Scientist: The target is a LysR substrate-binding domain-containing protein from Betaproteobacteria.

Target sequence: MRGCDVEPLGAMRYRCVASPQFRARWFVKGMTRAVVRQAPAVVFARKDRLQSDFLLKHFGVPEDGFPRHYVPASDPYMQAIVLGLGWGMLPELQMRDMRERGMVVDLAPTRPVDVALYWHAWKVQSPRMERLSRTLVTQARQLLKGGRA

Starting binder: SELERLVEMFKEIGVDKPPLATLLRAILKKNPGKSKEEIYALAAAFLKAVEADDDEAIAQFKGGLSVGKPR

This is the structural model for those sequences.
């Protein structure tokens, strides 16, 4: 082993979500090509392609074909969706509690997006750092799609 | 809580990766007793790296998780 070992963790499942009010305003009859070209998305960063890849794959909408708000910080990103500034992508592990509390709804229950996660274990000689990496990898694999060996 | 403190410490050093925070919270929810012990071990390792000015260990926390998309 050299500079870094790559440990696959499995996939984090994301769901298209919005506040109930945003859905009622924009998606009464579901997501359609015409509507997604008008309903603003909340996007984490300019290089984040999660929403654009989803819209291209399922609706043929090009990367510059939908309105969006860039919110490049984790808590504000989530809050922008909850407050109804737009629809977005949230991890299912996070969304379950939020949906139970009535904060968001799933816009496309049959269209999850699975994103592969990896852990890069640097060449660290500390036993504590080795235990930390192994603990994270083991626990993440139990939670993520396809992470179980 | 100790989890929220740990997440804030990661944010202070520029590690704001939504999947990492999501994973840590899910680990605690699944196994609260075992996850508490593991969170202590994580916090202890981070504090020791900061106290020792161990740039490689700090960079491990910054660069450890990579995502296909998104973050």
């Amino acid at each position: 082993m050299r500079g870094c070992d790559v440990e696959p963790l499995g996939a984090m499942r994301y769901r298209c979500v919005a506040s109930p009010q945003f859905r009622a305003r924009w998606f009464v009859k579901g997501m359609t090509r015409a509507v997604v070209r008008q309903a603003p998305a909340v996007v984490f960063a300019r290089k984040d392609r999660l929403q654009s890849d989803f819209l291209l794959k399922h609706f043929g909408v090009p990367e510059d074909g939908f309105p969006r708000h860039y919110v490049p910080a984790s808590d504000p990103y989530m809050q922008a969706i909850v407050l109804g500034l737009g629809w977005g992508m949230l991890p299912e592990l996070q969304m379950r509690d939020m949906r139970e509390r009535g904060m968001v709804v799933d816009l496309a229950p049959t269209r999850p997006v699975d994103v592969a996660l990896y852990w890069h274990a640097w060449k660290v000689q500390s036993p504590r750092m080795e235990r930390l990496s192994r603990t994270l990898v083991t626990q993440a694999r139990q939670l993520l799609k396809g992470g179980r060996a | 809580s100790e989890l929220e403190r740990l997440v804030e410490m990661f944010k202070e050093i520029g590690v704001d990766k939504p999947p990492l925070a999501t994973l840590l919270r899910a680990i605690l929810k699944k196994n609260p007793g075992k996850s508490k012990e593991e969170i202590y071990a994580l916090a202890a390792a981070f504090l020791k790296a900061v106290e020792a000015d161990d740039d490689e260990a700090i960079a491990q926390f910054k660069g450890g998780l990579s995502v296909g998309k998104p973050r």

All structures and binding effects here are computed, so they would need confirming by experiment.

The first round is G64->L, in the binder's strand, where glycine makes a backbone hydrogen bond with target H120. What happens?

Colleague: Predicted binding is essentially unchanged, so glycine stays. Leucine keeps that bond and packs on target W119, but binder D16 and P18 lose their contacts with target S74. The gain and losses may cancel.

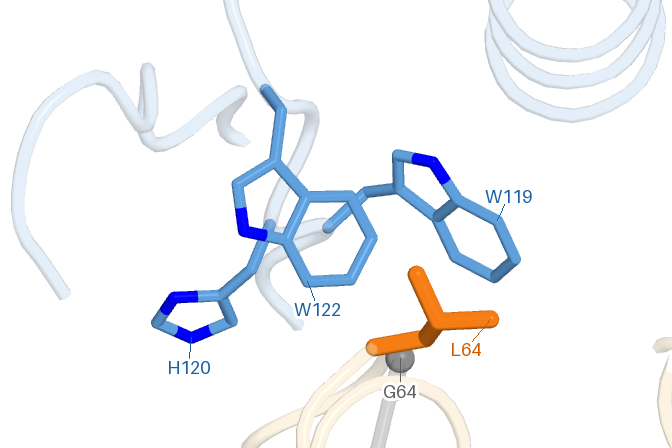
G64->L near target W119, H120 and W122, with the old side chain gray, the new one orange and target residues blue. In every panel, a dashed line is a polar contact in that particular model; only those that persist from model to model count as bonds in the text.

Scientist: What about A59->T + L65->Y? A59, in helix 4, grazes target W122, while L65, in the strand, rests on target W119.

Colleague: The pair is predicted to impair binding and is dropped. No reliable binding arrangement emerges. Tyrosine might crowd the paired strands, or the branched threonine might strain its helix, but their effects can't be separated.

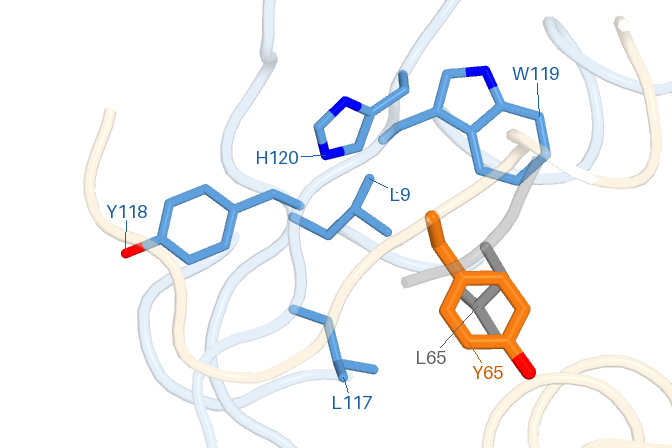
L65->Y with target L9, L117, Y118, W119 and H120.

Scientist: Next is A43->I, at a helix 3 position with no consistent target contact.

Colleague: The predicted effect is positive, making this the current lead. Isoleucine only brushes target L132, but binder L42 gains packing on target R131 and T135, and binder F46 replaces F61 against target M129. The larger hydrophobic side chain probably helps seat helix 3 against the target's helix.

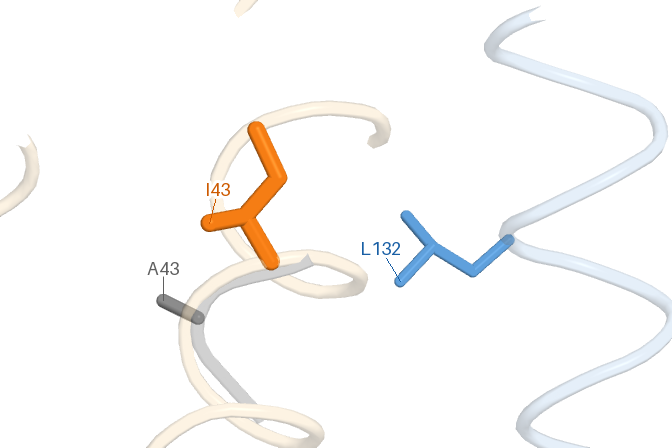
A43->I beside target L132.

Scientist: And I39->P, in the same helix? Isoleucine makes only slight contact with target T135.

Colleague: That is predicted to improve binding greatly, and it becomes the current lead. The binder shifts, and proline packs on target R131 and T135, which binder L42 leaves. Binder P19 loses its packing on target L117, but helix 1 gains contacts: L6 and M9 on target W122, and I13 on target H120. Proline restricts the backbone, so the benefit may come from repositioning the binder as much as from its own packing.

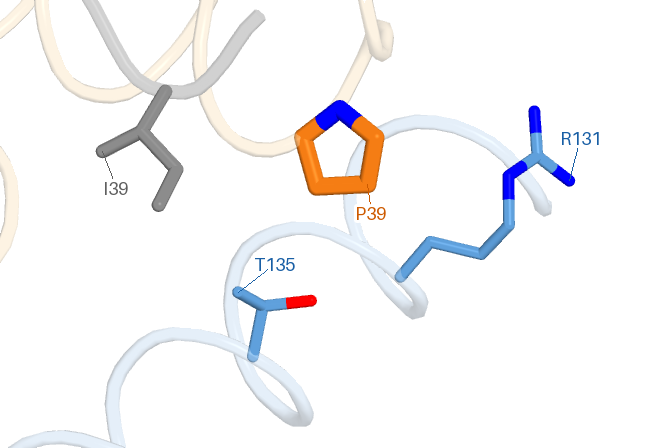
I39->P near target R131 and T135, with the old binder superimposed on the new pose.

Scientist: How does G14->E fare? That loop glycine has no lasting contact with the target.

Colleague: It is level with the current lead by the score and isn't kept. Glutamate finds no steady partner either, so its charge presumably contributes little.

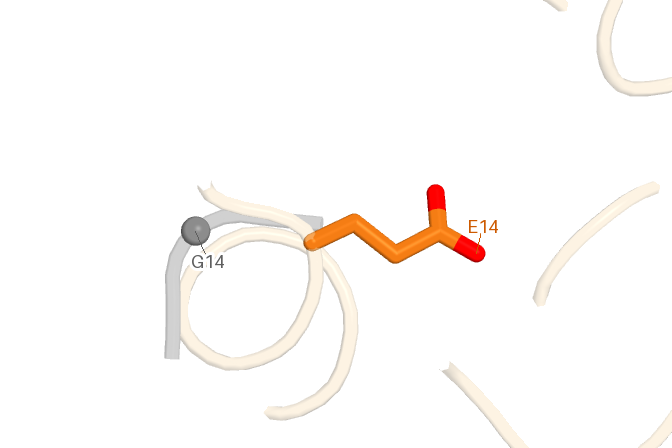
G14->E, with no target residue near enough to show.

Scientist: Now Y40->F, in helix 3. Tyrosine lies against target T135 and Q139 and hydrogen-bonds to the latter.

Colleague: The predicted effect is neutral, and tyrosine remains. Phenylalanine preserves both packing contacts without the hydrogen bond, while binder K62 loses its packing on target W122. The hydroxyl looks dispensable.

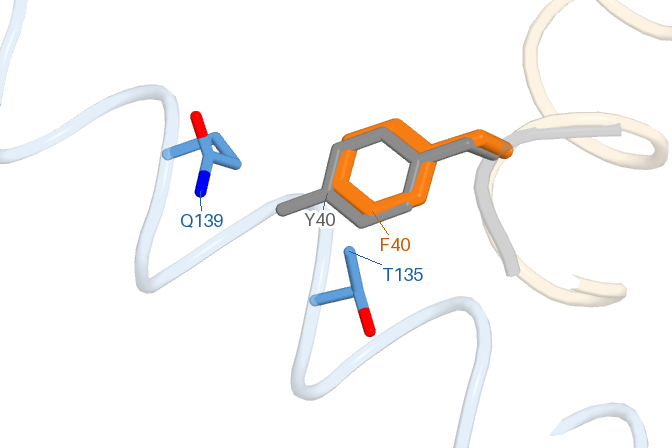
Y40->F against target T135 and Q139.

Scientist: K69->D reverses a charge in the binder's tail, where lysine holds no regular target contact. What follows?

Colleague: Predicted binding hardly moves, so the edit is left out. Aspartate merely skims target Y118, and neither charge appears to find a partner.

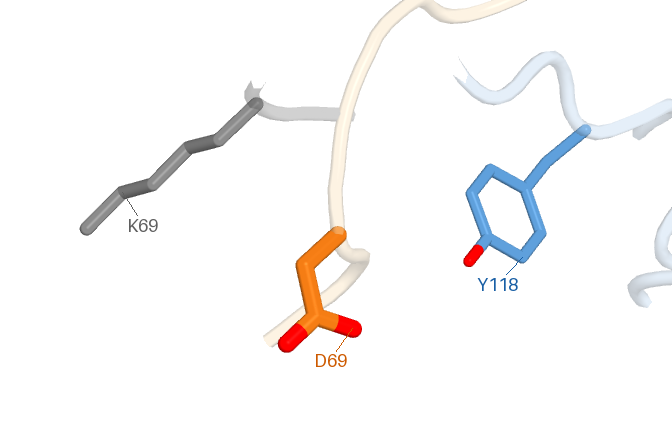
K69->D near target Y118, with the old binder superimposed on the new pose.

Scientist: What does P19->E do? This helix 2 proline lightly touches target M12, Y14 and L117.

Colleague: It ties with the current lead by the score and is set aside. Glutamate packs on all three and hydrogen-bonds to target Y14, while binder K62 again comes off target W122. The cost of pulling a charged group out of water may offset the new contacts.

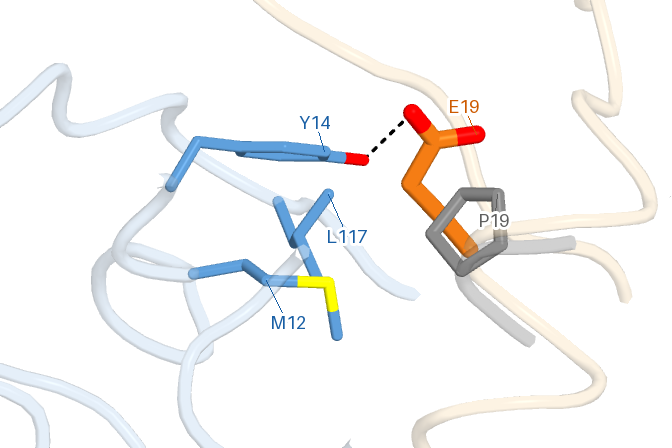
P19->E among target M12, Y14 and L117.

Scientist: Then P70->V + R71->K, both in the tail. P70 sits loosely by target V113, D114 and V115, and R71 has no stable contact.

Colleague: The predicted effect is negligible, and neither is retained. Valine packs on target V113 and lysine stays unengaged. One small hydrophobic contact near the chain's end may count for little.

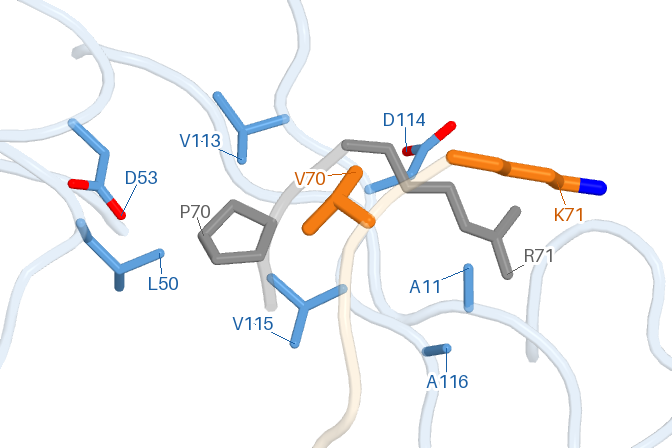
P70->V + R71->K near target L50, V113, D114 and V115.

Scientist: How about S66->K + G68->Q? S66, in the strand, pairs its backbone with target Y118, and both packs on and hydrogen-bonds to target H120. G68, just beyond, pairs its backbone with target A116.

Colleague: Together they leave predicted binding about the same, so the current lead stands. Lysine keeps the backbone bond and packing but loses the bond to target H120. Glutamine gives up the backbone bond and only grazes target A116, Y118 and H120. Binder P19 regains packing on target L117, which may partly compensate.

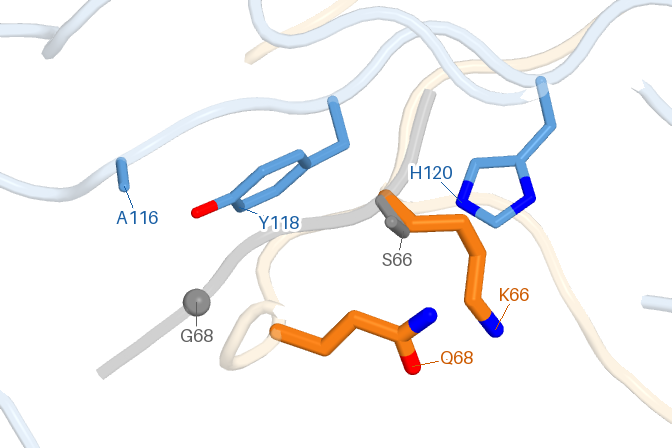
S66->K + G68->Q along target A116, Y118 and H120.

Scientist: Consider P19->T + P70->A. The first proline brushes target M12, Y14 and L117, and the second brushes target V113, D114 and V115.

Colleague: This pair is superior by the score, and both edits enter the current lead. Threonine packs on target L117, while alanine stays in light contact with the same three residues and with target L50. Removing prolines frees the backbone and may let these segments settle, but neither edit can be credited alone.

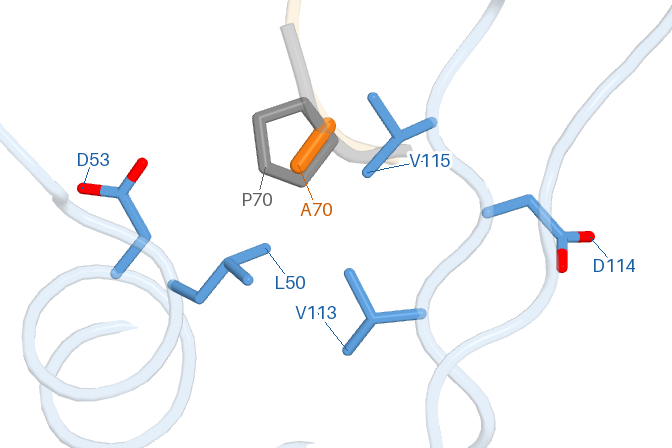
P70->A near target L50, D53, V113, D114 and V115.

Scientist: What happens with Y40->Q? Tyrosine still packs on target T135 and Q139, with a hydrogen bond to Q139.

Colleague: The predicted effect is negative, so tyrosine is kept. Glutamine loses target Q139 and scarcely reaches T135. It can form hydrogen bonds, but it lacks the broad, rigid ring that apparently suits this helix surface.

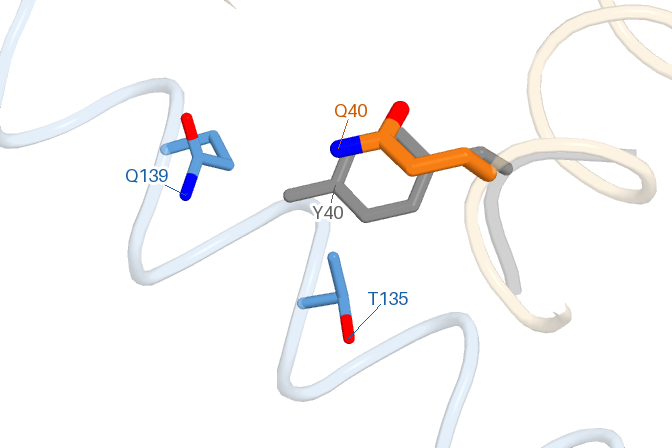
Y40->Q beside target T135 and Q139.

Scientist: And Y40->F on the current lead, replacing that same tyrosine?

Colleague: Again there is no appreciable predicted change, and it isn't adopted. Phenylalanine covers target T135 and Q139. Together with the glutamine result, this suggests the ring matters more than the hydrogen bond.

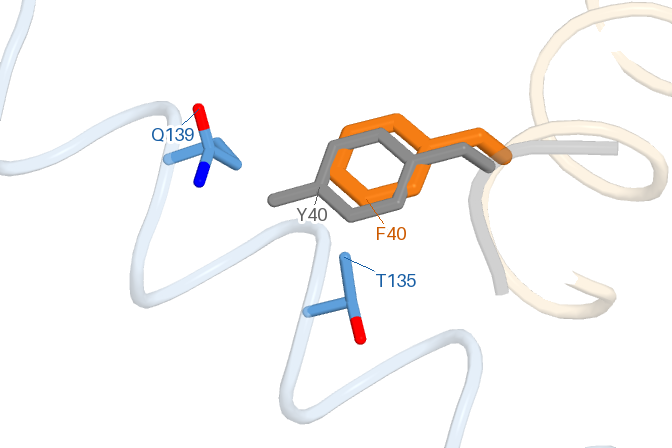
Y40->F beside target T135 and Q139.

Scientist: I27->V shortens a helix 2 side chain that rests on target L136 and Q139. What is the result?

Colleague: The two designs are comparable by the score, and isoleucine stays. Valine keeps only target Q139. Binder I43 picks up target L136 as binder F46 leaves it, and binder A26 loses target L93. The hydrophobic cluster seems able to rearrange around a slightly smaller residue.

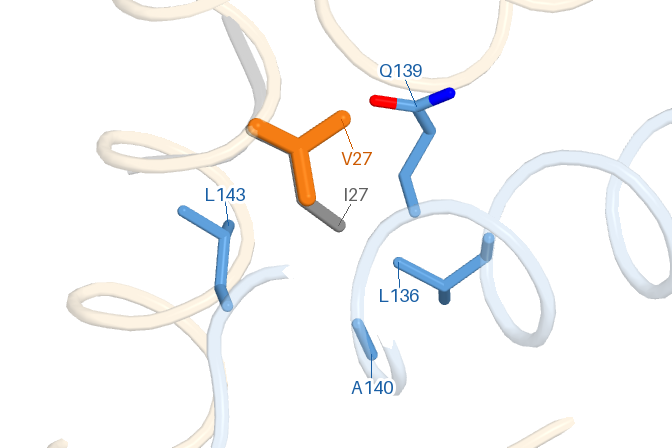
I27->V with target L136, Q139, A140 and L143.

Scientist: What of K62->R, in the loop before the strand? Lysine packs on target W122, and its backbone hydrogen-bonds with target W122 and Q125.

Colleague: Predicted binding holds steady, so lysine remains. Arginine preserves all of that and adds packing on target Q125. Both side chains are long and positive, and the backbone bonds probably work equally well with either.

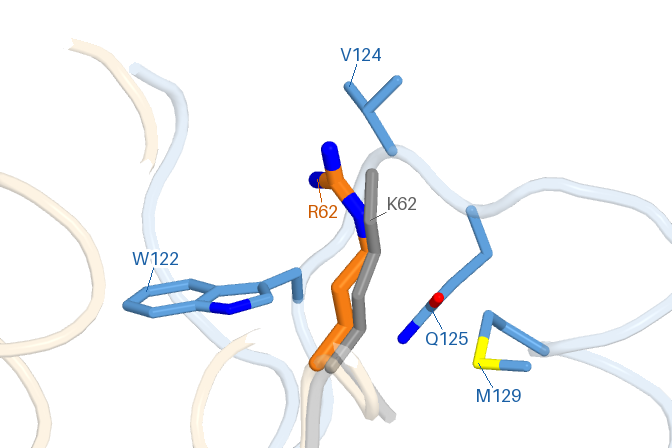
K62->R near target W122, V124, Q125 and M129.

Scientist: And P18->A, where the helix 2 proline sits against target F44?

Colleague: It makes no real difference by the score and isn't carried forward. Alanine also packs on target F44, so a small nonpolar side chain seems sufficient.

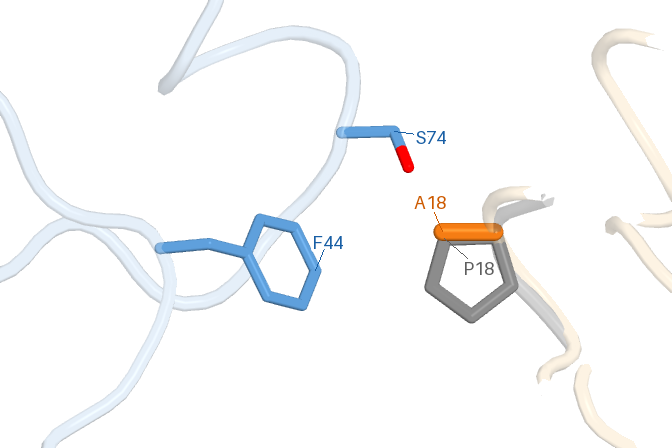
P18->A near target F44 and S74.

Scientist: Which design is best overall?

Colleague: The one carrying P19->T + I39->P + A43->I + P70->A. It is predicted to bind far better than the starting binder, with a confidently modelled interface.

Final sequence: SELERLVEMFKEIGVDKPTLATLLRAILKKNPGKSKEEPYALIAAFLKAVEADDDEAIAQFKGGLSVGKAR

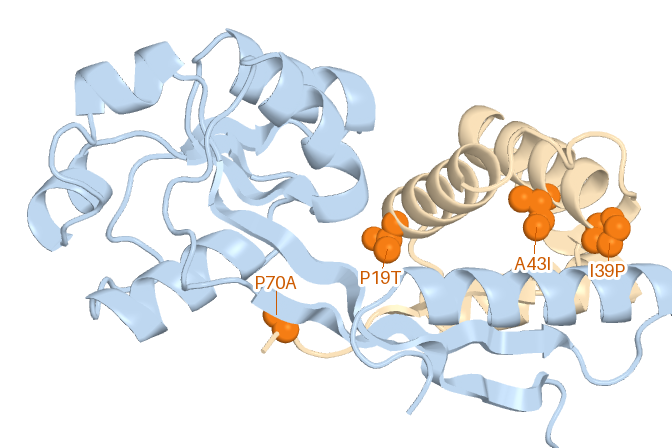
The final complex, with the target pale blue, the binder pale orange and the side chains changed from the start as orange spheres.

Scientist: So what does this target want from a binder?

Colleague: The predictions favor a binder that pairs with the target's strand and covers its neighboring helix with hydrophobic side chains. Binder K62, G64, S66, G68 and R71 make backbone bonds to target W122, H120, Y118, A116 and D114, respectively. Nonpolar L65 and V67 cover target L117, alongside T19, while L6, M9 and I13 lie over target W122 and H120.

Along the target's helix from R128 to L144, the predictions favor proline at binder position 39, an aromatic ring at 40 and a larger hydrophobic residue than alanine at 43. Binder L23, L24, I27, L42, F46 and F61 complete that greasy face. Salt bridges flank it, from binder E38 to target R128 and R131 and from binder K29 to target D97, though no edit tests them.

Threonine at 19 with alanine at 70 is favored as a pair. The predictions argue against glutamine at 40 and against combining threonine at 59 with tyrosine at 65. They show no benefit from charge changes at loop positions 14 and 69, and an extra contact alone often leaves predicted binding where it was.